Interviewer: A phenylalanine on a helix of the target, a bacterial DUF3846 domain-containing protein, meets both chains of an antibody Fv.

The target is: MDQEEKVLCGSCAYTQKYYLNEEFASLPEGIKNELKIMCVLYTEDVGGTLTLIFDEEGSLQFQTAADEGDLLYDDIGSVLKIKQLQQTKQELLESLEMYYRVFFLGEALSEDDLED

The starting Fv is: VH: EVQLLESGGGLVQPGGSLRLSCAASGFTIRSYAMSWVRQAPGKGLEWVSSIFVILDIIYYADSVKGRFTISRDNSKNTLYLQMNSLRAEDTAVYYCARFQYGNNTNEKYEPVWGQGTTVTVSS VL: QAVLTQPASLSASPGASASLTCTLRSGISVGDYFIYWYQQKPGSPPQYLLRYKSDSLKQQGSGVPSRFSGSKDASANAGILLISGLQSEDEADYYCMILEPLTAVFGGGTKLTVL

Structure prediction before any mutation:
Amino acid sequence: MDQEEKVLCGSCAYTQKYYLNEEFASLPEGIKNELKIMCVLYTEDVGGTLTLIFDEEGSLQFQTAADEGDLLYDDIGSVLKIKQLQQTKQELLESLEMYYRVFFLGEALSEDDLED
Amino acid sequence: EVQLLESGGGLVQPGGSLRLSCAASGFTIRSYAMSWVRQAPGKGLEWVSSIFVILDIIYYADSVKGRFTISRDNSKNTLYLQMNSLRAEDTAVYYCARFQYGNNTNEKYEPVWGQGTTVTVSS
Amino acid sequence: QAVLTQPASLSASPGASASLTCTLRSGISVGDYFIYWYQQKPGSPPQYLLRYKSDSLKQQGSGVPSRFSGSKDASANAGILLISGLQSEDEADYYCMILEPLTAVFGGGTKLTVL
């Protein structure tokens, strides 16, 4: 069976649209709302597109892009903002990775993942 | 050896309350999603509620929403189901279960059911 | 419209095979799910038999005889539990289940009678 990448969600400043992959509709509403706010605020601040995707190991990756003609897109600002989000949203991102690893990949949680 | 043992069932009048317990051994419930499933006399299996314990993510069947509360005490390795405003249609054997998710086929994690505890709601 | 549909009863002779079906409603595809199978005898909790998603992603329960196997019929949108070499002890209720992913959905169950 393939354990390919799986898209979680995305936001696009050019179309002003956000989408959540239907396979994650069962996430609690609070988590889905927090995820949406994070993605939409990113594209409002930075522009371009943002896609969150689980890699084949279950780690959540941020993929960013901009249209060729977008003269306002700040490539350096994009990198810095993503790093900031990874730090400030760490609990959300870890919760999403834990959810995916358990329910989609079937991994058992290690004792290290159960830190209190 | 992985085991689940339910307790707390009994006879109760409509409108009453009961609290069911499920003691787990051989694994730590904090690491898992845990579920309650019930079976009315002569009927099939009906999922009631689940909790992914570490993230405290909780779901209920529509038939029990607002009346039942799933919870846990990690220090006692025990799952609970608080049942309020009980109705005759809640009469069933209540099972505690741990389901296996995803692509991991390690037999250590295969589905486990308890023996069940009987709840009877009648006048 | 029930999410999972199982025939209410099925009869088969000792030594024969029984093919139990679990049909998913329109709008969801059997290919996307592990189909879980449980056996239940009177007065006992359900017992896990096996789960099947594909030939490369399947799992037999501990101690479950190899004469129990899972498969799918994609054209019927159905999971299949095959029991070969039927024995009188196989007389029981059989339930299918899927996970989404934190909730469980059960079929109505099939009562298998071994003549």
């Amino acid at each position: 069976m393939d354990q390919e990448e799986k898209v979680l969600c995305g936001s696009c400043a050019y179309t002003q649209k956000y989408y959540l992959n239907e396979e994650f509709a069962s996430l609690p509403e609070g988590i889905k709302n927090e995820l949406k706010i994070m993605c939409v605020l990113y594209t409002e601040d930075v522009g371009g597109t943002l896609t969150l995707i689980f890699d084949e190991e279950g780690s959540l990756q941020f993929q960013t892009a901009a249209d060729e003609g977008d003269l306002l897109y700040d490539d350096i600002g994009s990198v810095l903002k993503i790093k900031q989000l990874q730090q400030t949203k760490q609990e959300l991102l870890e919760s999403l990775e834990m959810y995916y690893r358990v329910f989609f990949l079937g991994e058992a949680l290690s004792e290290d993942d159960l830190e209190d | 050896e992985v085991q689940l043992l339910e307790s707390g069932g009994g006879l109760v009048q409509p409108g009453g309350s009961l609290r069911l317990s499920c003691a787990a051994s051989g694994f730590t419930i904090r690491s898992y999603a845990m579920s309650w499933v019930r079976q009315a006399p002569g009927k099939g299996l009906e999922w009631v509620s689940s909790i992914f314990v570490i993230l405290d993510i909780i779901y209920y069947a529509d038939s029990v929403k607002g009346r039942f509360t799933i919870s846990r005490d990690n220090s006692k390795n025990t799952l609970y189901l608080q049942m309020n405003s009980l109705r005759a249609e809640d009469t069933a054997v209540y099972y505690c279960a741990r389901f296996q998710y995803g692509n991991n086929t390690n037999e250590k994690y295969e589905p486990v059911w308890g023996q069940g505890t009987t709840v009877t709601v009648s006048s | 419209q029930a999410v999972l549909t199982q025939p209410a009863s099925l009869s088969a002779s000792p030594g024969a095979s029984a093919s139990l079906t679990c049909t998913l409603r329109s709008g969801i595809s059997v290919g996307d799910y592990f189909i879980y199978w449980y056996q239940q005898k009177p007065g006992s909790p359900p017992q896990y038999l096996l789960r099947y998603k594909s030939d490369s992603l399947k799992q037999q329960g501990s101690g479950v005889p190899s004469r129990f196997s899972g498969s799918k019929d994609a054209s019927a949108n159905a999971g299949i539990l095959l029991i070969s070499g039927l024995q009188s002890e196989d007389e029981a209720d059989y339930y299918c289940m899927i996970l989404e992913p934190l909730t469980a959905v059960f079929g109505g169950g099939t009562k298998l009678t071994v003549l």

Designer: Every structure and outcome here is computed, not measured. H: and L: mark heavy and light chain residues, target residues have no prefix, and numbering is sequential along each chain.

Interviewer: In CDR-H3, H:Y101 rests against that phenylalanine, F103. How does H:Y101→F look for binding?

Designer: Very poor; predicted binding deteriorates sharply. No reliable pose emerges, so I can only infer that the hydroxyl matters.

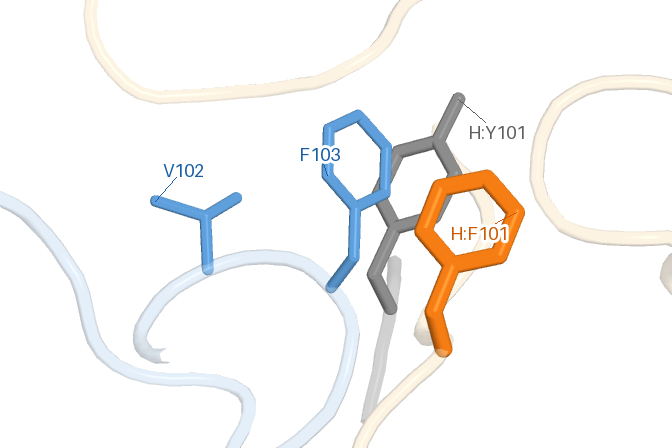
H:Y101→F beside V102 and F103, with the old side chain gray, the new one orange and target residues blue. Dashes in these pictures mark polar contacts in a single prediction; some don't hold up in repeat predictions, and the text doesn't count them.

Interviewer: H:Y109 touches A108. Is H:Y109→N worse than the parent, our best design so far?

Designer: No, they're predicted to be comparable, and the parent stays. Asparagine grazes G106, and H:N104 loses its hydrogen bond to that residue's backbone. A new contact between L:L57 and D2 may compensate.

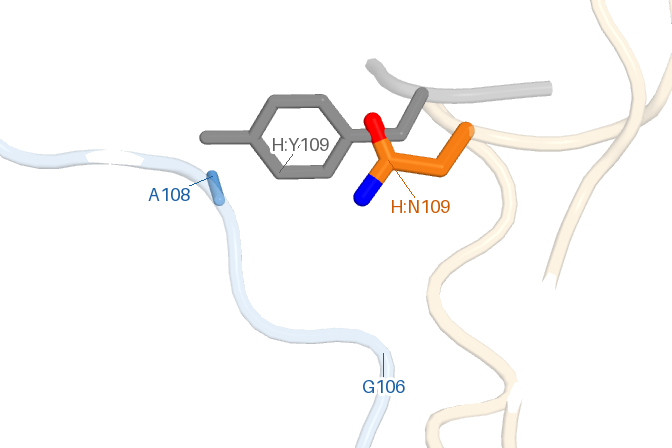
H:Y109→N with G106 and A108.

Interviewer: Back at the ring against F103, what is the net effect of H:Y101→V?

Designer: A large predicted loss, without a dependable pose. Neither phenylalanine nor valine serves, suggesting the whole tyrosine is needed.

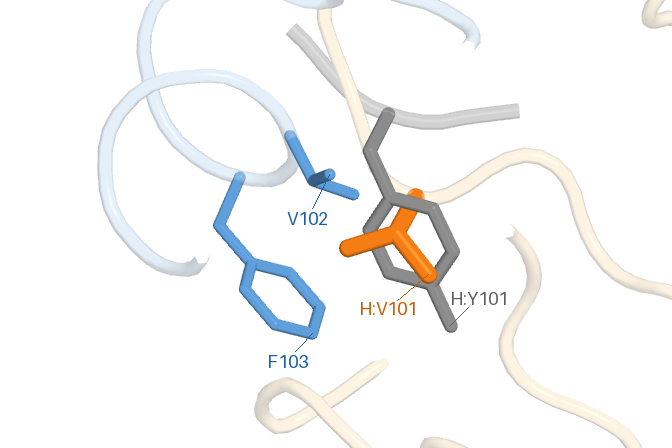
H:Y101→V with V102 and F103.

Interviewer: L:L102, in CDR-L3, also touches F103. Is L:L102→I likely to make the binder stickier?

Designer: No, likely unchanged, so leucine stays. Isoleucine additionally reaches Y99, but apparently offers much the same hydrophobic cover.

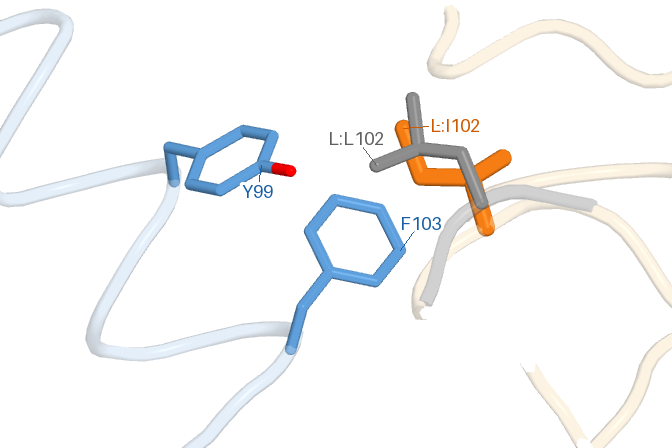
L:L102→I with Y99 and F103.

Interviewer: Say we put L:L102→P at that F103 contact. Gain, loss, or no real change?

Designer: No real change is predicted, and it isn't kept. Proline still meets F103. The backbone of L:P101 gains a hydrogen bond to Y99 while that of L:E100 loses one to S26, perhaps an even trade.

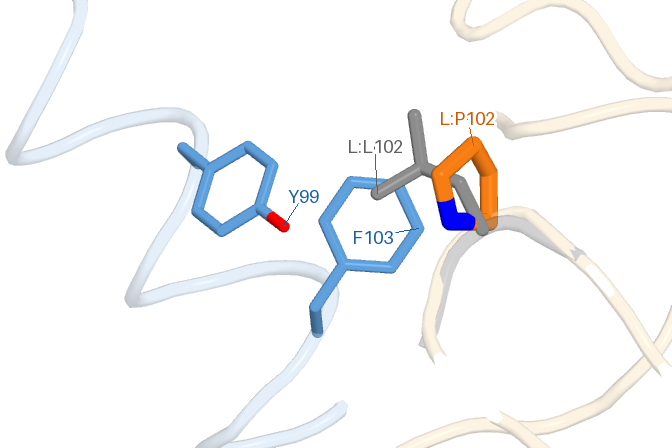
L:L102→P with Y99 and F103.

Interviewer: H:N103 hydrogen-bonds to Q3. How does H:N103→K look?

Designer: Promising: predicted binding improves, making this the parent. Lysine gives up Q3, lies against L105 and forms a backbone-to-backbone hydrogen bond with F104. Its long aliphatic stem and backbone placement may matter more than its charge.

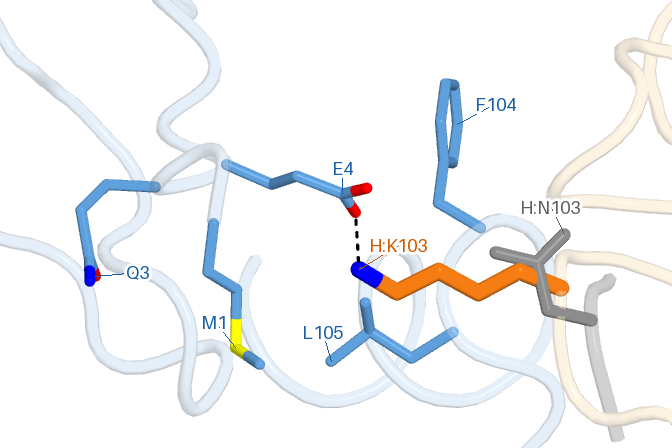
H:N103→K with Q3, F104 and L105.

Interviewer: Is L:L102→V, shortening the leucine on F103, worse than this new parent?

Designer: Yes, far worse in the prediction. With no trustworthy pose, there are no contacts to explain why.

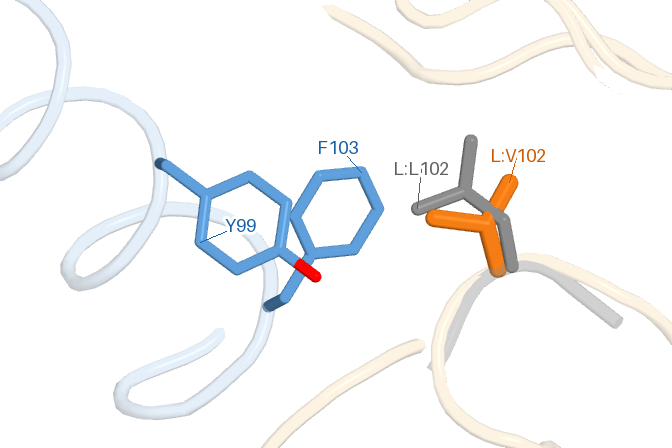
L:L102→V with Y99 and F103.

Interviewer: In CDR-H2, H:I57 spans P28 and Y99. What is the net effect of H:I57→V?

Designer: A net loss in modelled binding. Valine keeps P28 but seems too short for Y99. Nearby, H:I54 leaves L114, and H:L55 trades M98 for I31.

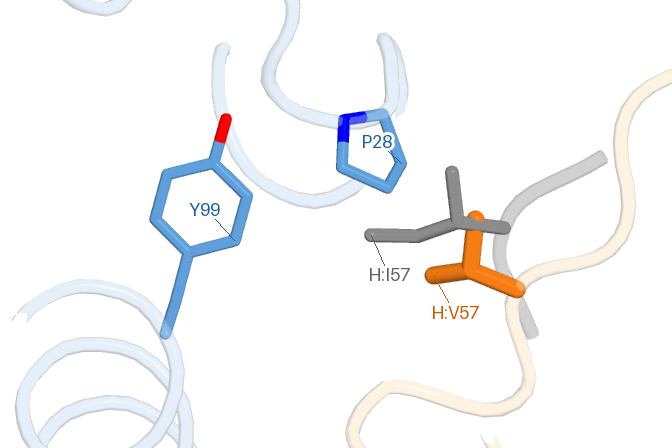
H:I57→V with P28 and Y99.

Interviewer: Is H:I57→Y, a larger residue against P28 and Y99, likely to be stickier?

Designer: No, likely less sticky. Tyrosine keeps both, adds L27 and I31, and hydrogen-bonds to S95. But H:I54 loses L114, and H:L55 loses M98 and Y99, so the ring may displace its neighbours.

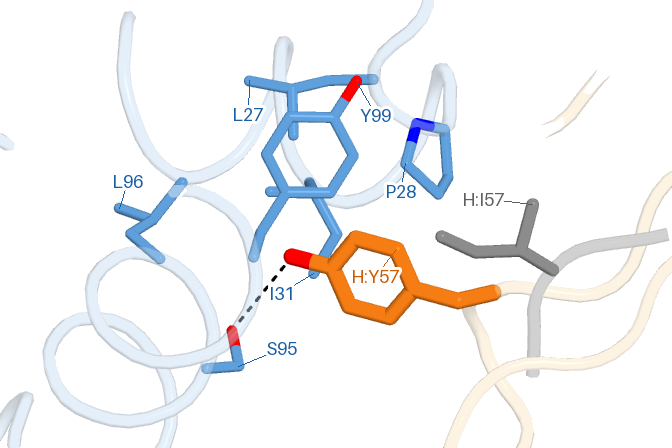
H:I57→Y with L27, P28, I31, S95 and Y99.

Interviewer: In CDR-H1, H:T28 has no lasting contact and H:S31 only brushes L109 and L114. Say we make H:T28→N + H:S31→T. Gain, loss, or neither?

Designer: A predicted gain, and both carry forward. H:T31 settles against L109, plausibly through its added methyl, while H:N28 skims E111. CDR-H2 adjusts too: H:V53 takes over L114 from H:I54, which gains Y99, and H:L55 exchanges M98 for P28. Neither substitution can take the credit alone.

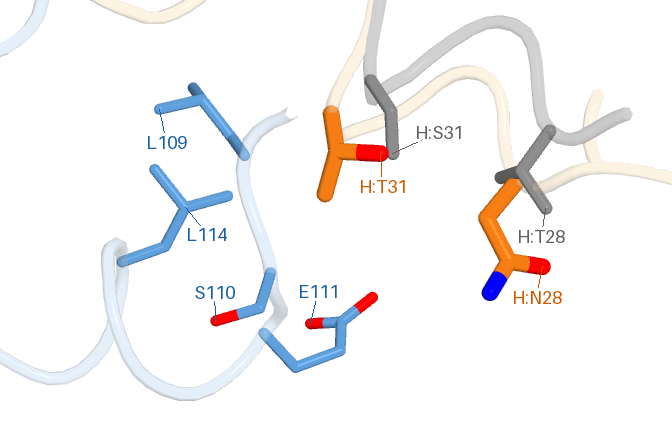
H:T28→N + H:S31→T with L109, E111 and L114.

Interviewer: H:L55 now touches P28, I31, S95 and Y99, while L:E100 just reaches S26. How does H:L55→I + L:E100→R look?

Designer: Poor; computed binding deteriorates. The arginine's backbone hydrogen-bonds to S26, but isoleucine loses P28 and I31, and neighbouring CDR-H2 contacts shift. Branching nearer the backbone may fit badly here, though this step doesn't isolate that.

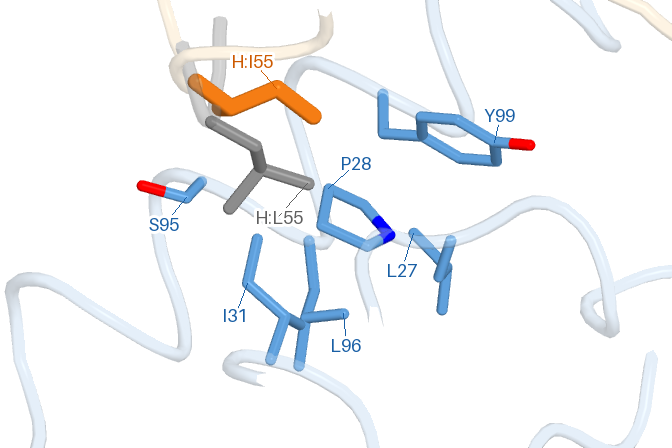
H:L55→I with P28, I31, S95 and Y99.

Interviewer: H:I54 contacts S95, M98, Y99 and L109. H:N104 touches G106 and pairs backbones with L105. Is H:I54→L + H:N104→I worse than the parent?

Designer: Yes, it's predicted to be much worse. H:I104 keeps the backbone bond and lies along L105, G106 and E107, but H:L54 loses S95 and Y99. Either leucine's shape or the loss of asparagine's polar amide could be responsible.

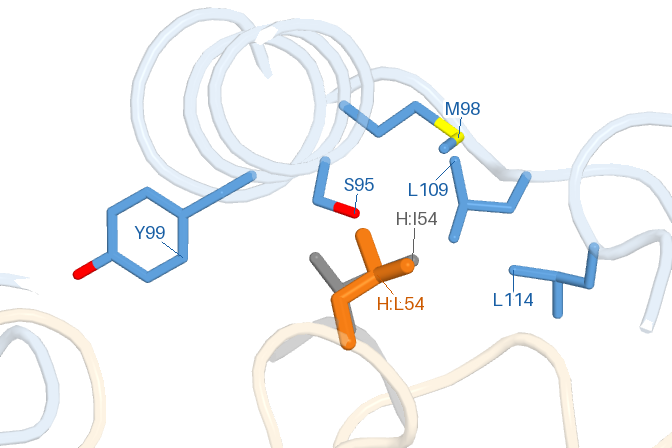
H:I54→L with S95, M98, Y99 and L109.

Interviewer: L:P101 leans on F103. What is the net effect of L:P101→V?

Designer: A large computed loss. Valine touches S26 and Y99 as well as F103, while H:L55 loses P28. Those contacts hardly explain the drop; perhaps proline's rigidity holds CDR-L3 in shape.

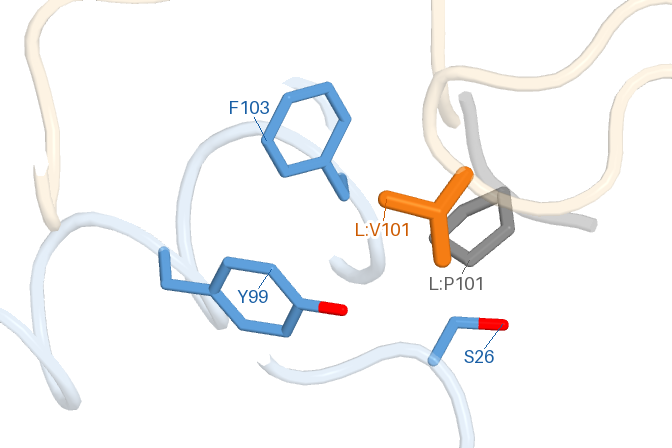
L:P101→V with S26, Y99 and F103.

Interviewer: H:G102 shares a backbone hydrogen bond with F103, the residue that proline touches. Is H:G102→I + L:P101→D likely to be stickier?

Designer: No, likely far less sticky. Neither new residue holds a contact, H:A33 leaves F103, and CDR-H3's backbone bonds to F104 and L105 disappear. Bulk replacing glycine, charge beside an aromatic ring, or both may be to blame.

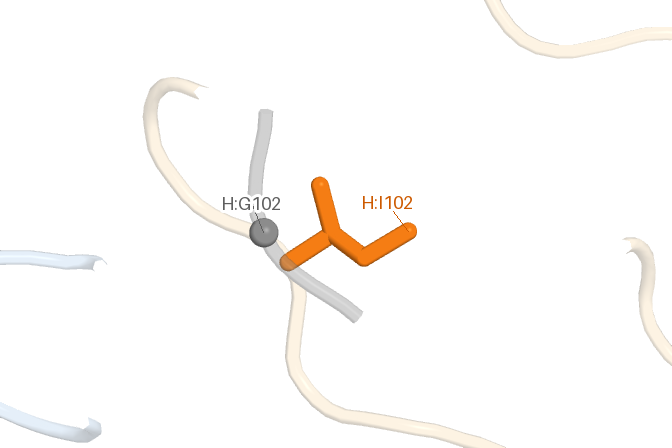
H:G102→I, with the old binder laid onto the new pose.

Interviewer: Say we revisit L:L102→V, at the leucine touching F103, in the current parent. Gain, loss, or no real change?

Designer: A predicted gain, and it's kept. Valine meets Y99 and F103, and L:P101 now reaches F104, perhaps because the loop sits closer. Only the CDR-H1 pair distinguishes this from the earlier valine variant, so the effect seems to depend on background, though that uncertain earlier pose calls for caution.

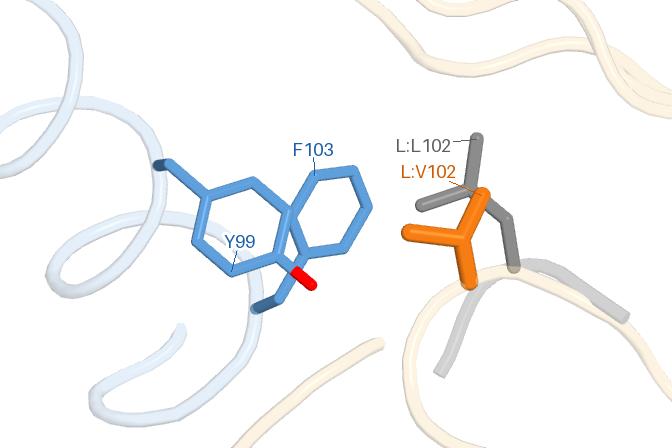
L:L102→V with Y99 and F103.

Interviewer: That valine touches Y99 and F103, while H:K103 contacts D2 and L105 and bonds to F104's backbone. How does H:K103→N + L:V102→P look?

Designer: Poor; expected binding weakens. Asparagine only skims F104, L105 and G106, and proline keeps just F103. H:N104 loses its backbone bond to L105, and L:P101 leaves F104. Both loops seem to loosen, so either substitution could contribute.

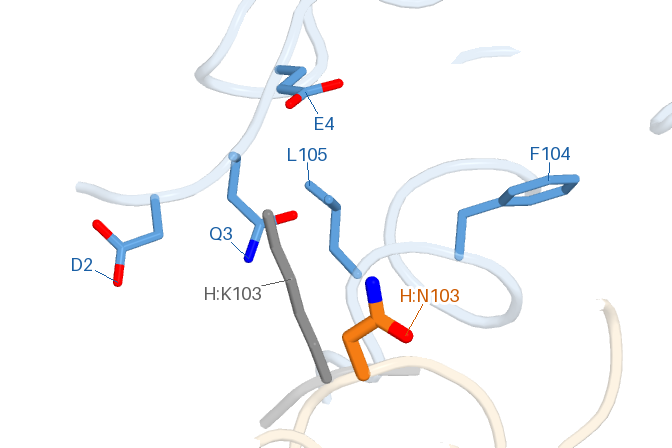
H:K103→N with D2, F104 and L105.

Interviewer: H:I54→Y + H:K103→L replaces that same lysine, plus the isoleucine against S95, M98, Y99 and L109. Is it worse than the parent?

Designer: Yes, far worse as modelled, with no credible pose. Tyrosine may crowd the helix, or leucine may suit the vicinity of acidic D2 less than lysine does. The two can't be separated.

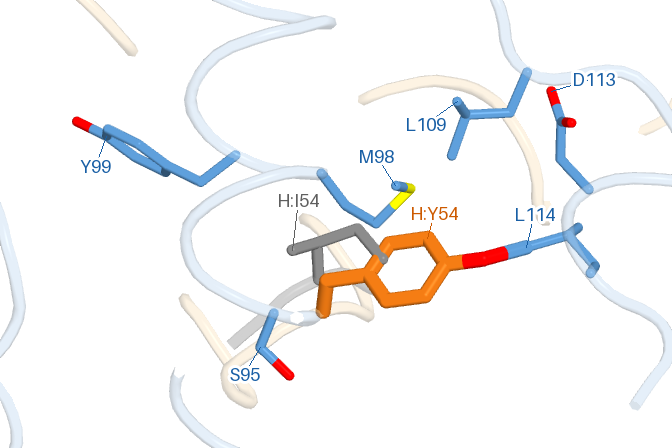
H:I54→Y with S95, M98, Y99 and L109.

Interviewer: Which design comes out best overall?

Designer: The one carrying H:T28→N + H:S31→T + H:N103→K + L:L102→V. It is predicted to bind far better than the start, with a confidently modelled interface.

Its sequence is: VH: EVQLLESGGGLVQPGGSLRLSCAASGFNIRTYAMSWVRQAPGKGLEWVSSIFVILDIIYYADSVKGRFTISRDNSKNTLYLQMNSLRAEDTAVYYCARFQYGKNTNEKYEPVWGQGTTVTVSS VL: QAVLTQPASLSASPGASASLTCTLRSGISVGDYFIYWYQQKPGSPPQYLLRYKSDSLKQQGSGVPSRFSGSKDASANAGILLISGLQSEDEADYYCMILEPVTAVFGGGTKLTVL

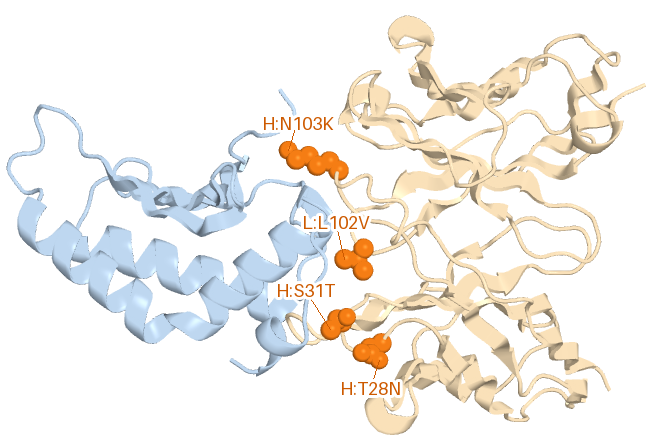
The final complex, with the target pale blue, the binder pale orange and side chains that differ from the start as orange spheres.

Interviewer: So what does this target want from a binder?

Designer: The predictions favor enclosing F103 with H:A33, H:F52, tyrosine at H:101, proline at L:101 and a compact hydrophobic residue at L:102, where valine helps only with the altered CDR-H1. They also favor CDR-H3 pairing its backbone with F103 through L105, using H:G102, H:K103 and H:N104.

The largely hydrophobic surface around P28, M98, Y99 and L109 suits the aliphatic shapes of H:I54, H:L55 and H:I57. At the edges, H:T31 covers L109, H:R30 forms a salt bridge with E111, and H:Y59 hydrogen-bonds to S26's backbone.

The predictions argue against replacing H:Y101 or L:P101, and against shrinking or enlarging H:I57. Reshaping H:I54 or H:L55 and adding bulk at H:G102 also look risky, though that evidence comes only from paired substitutions. Extra contacts alone don't reliably improve predicted binding, especially when neighbouring residues lose theirs.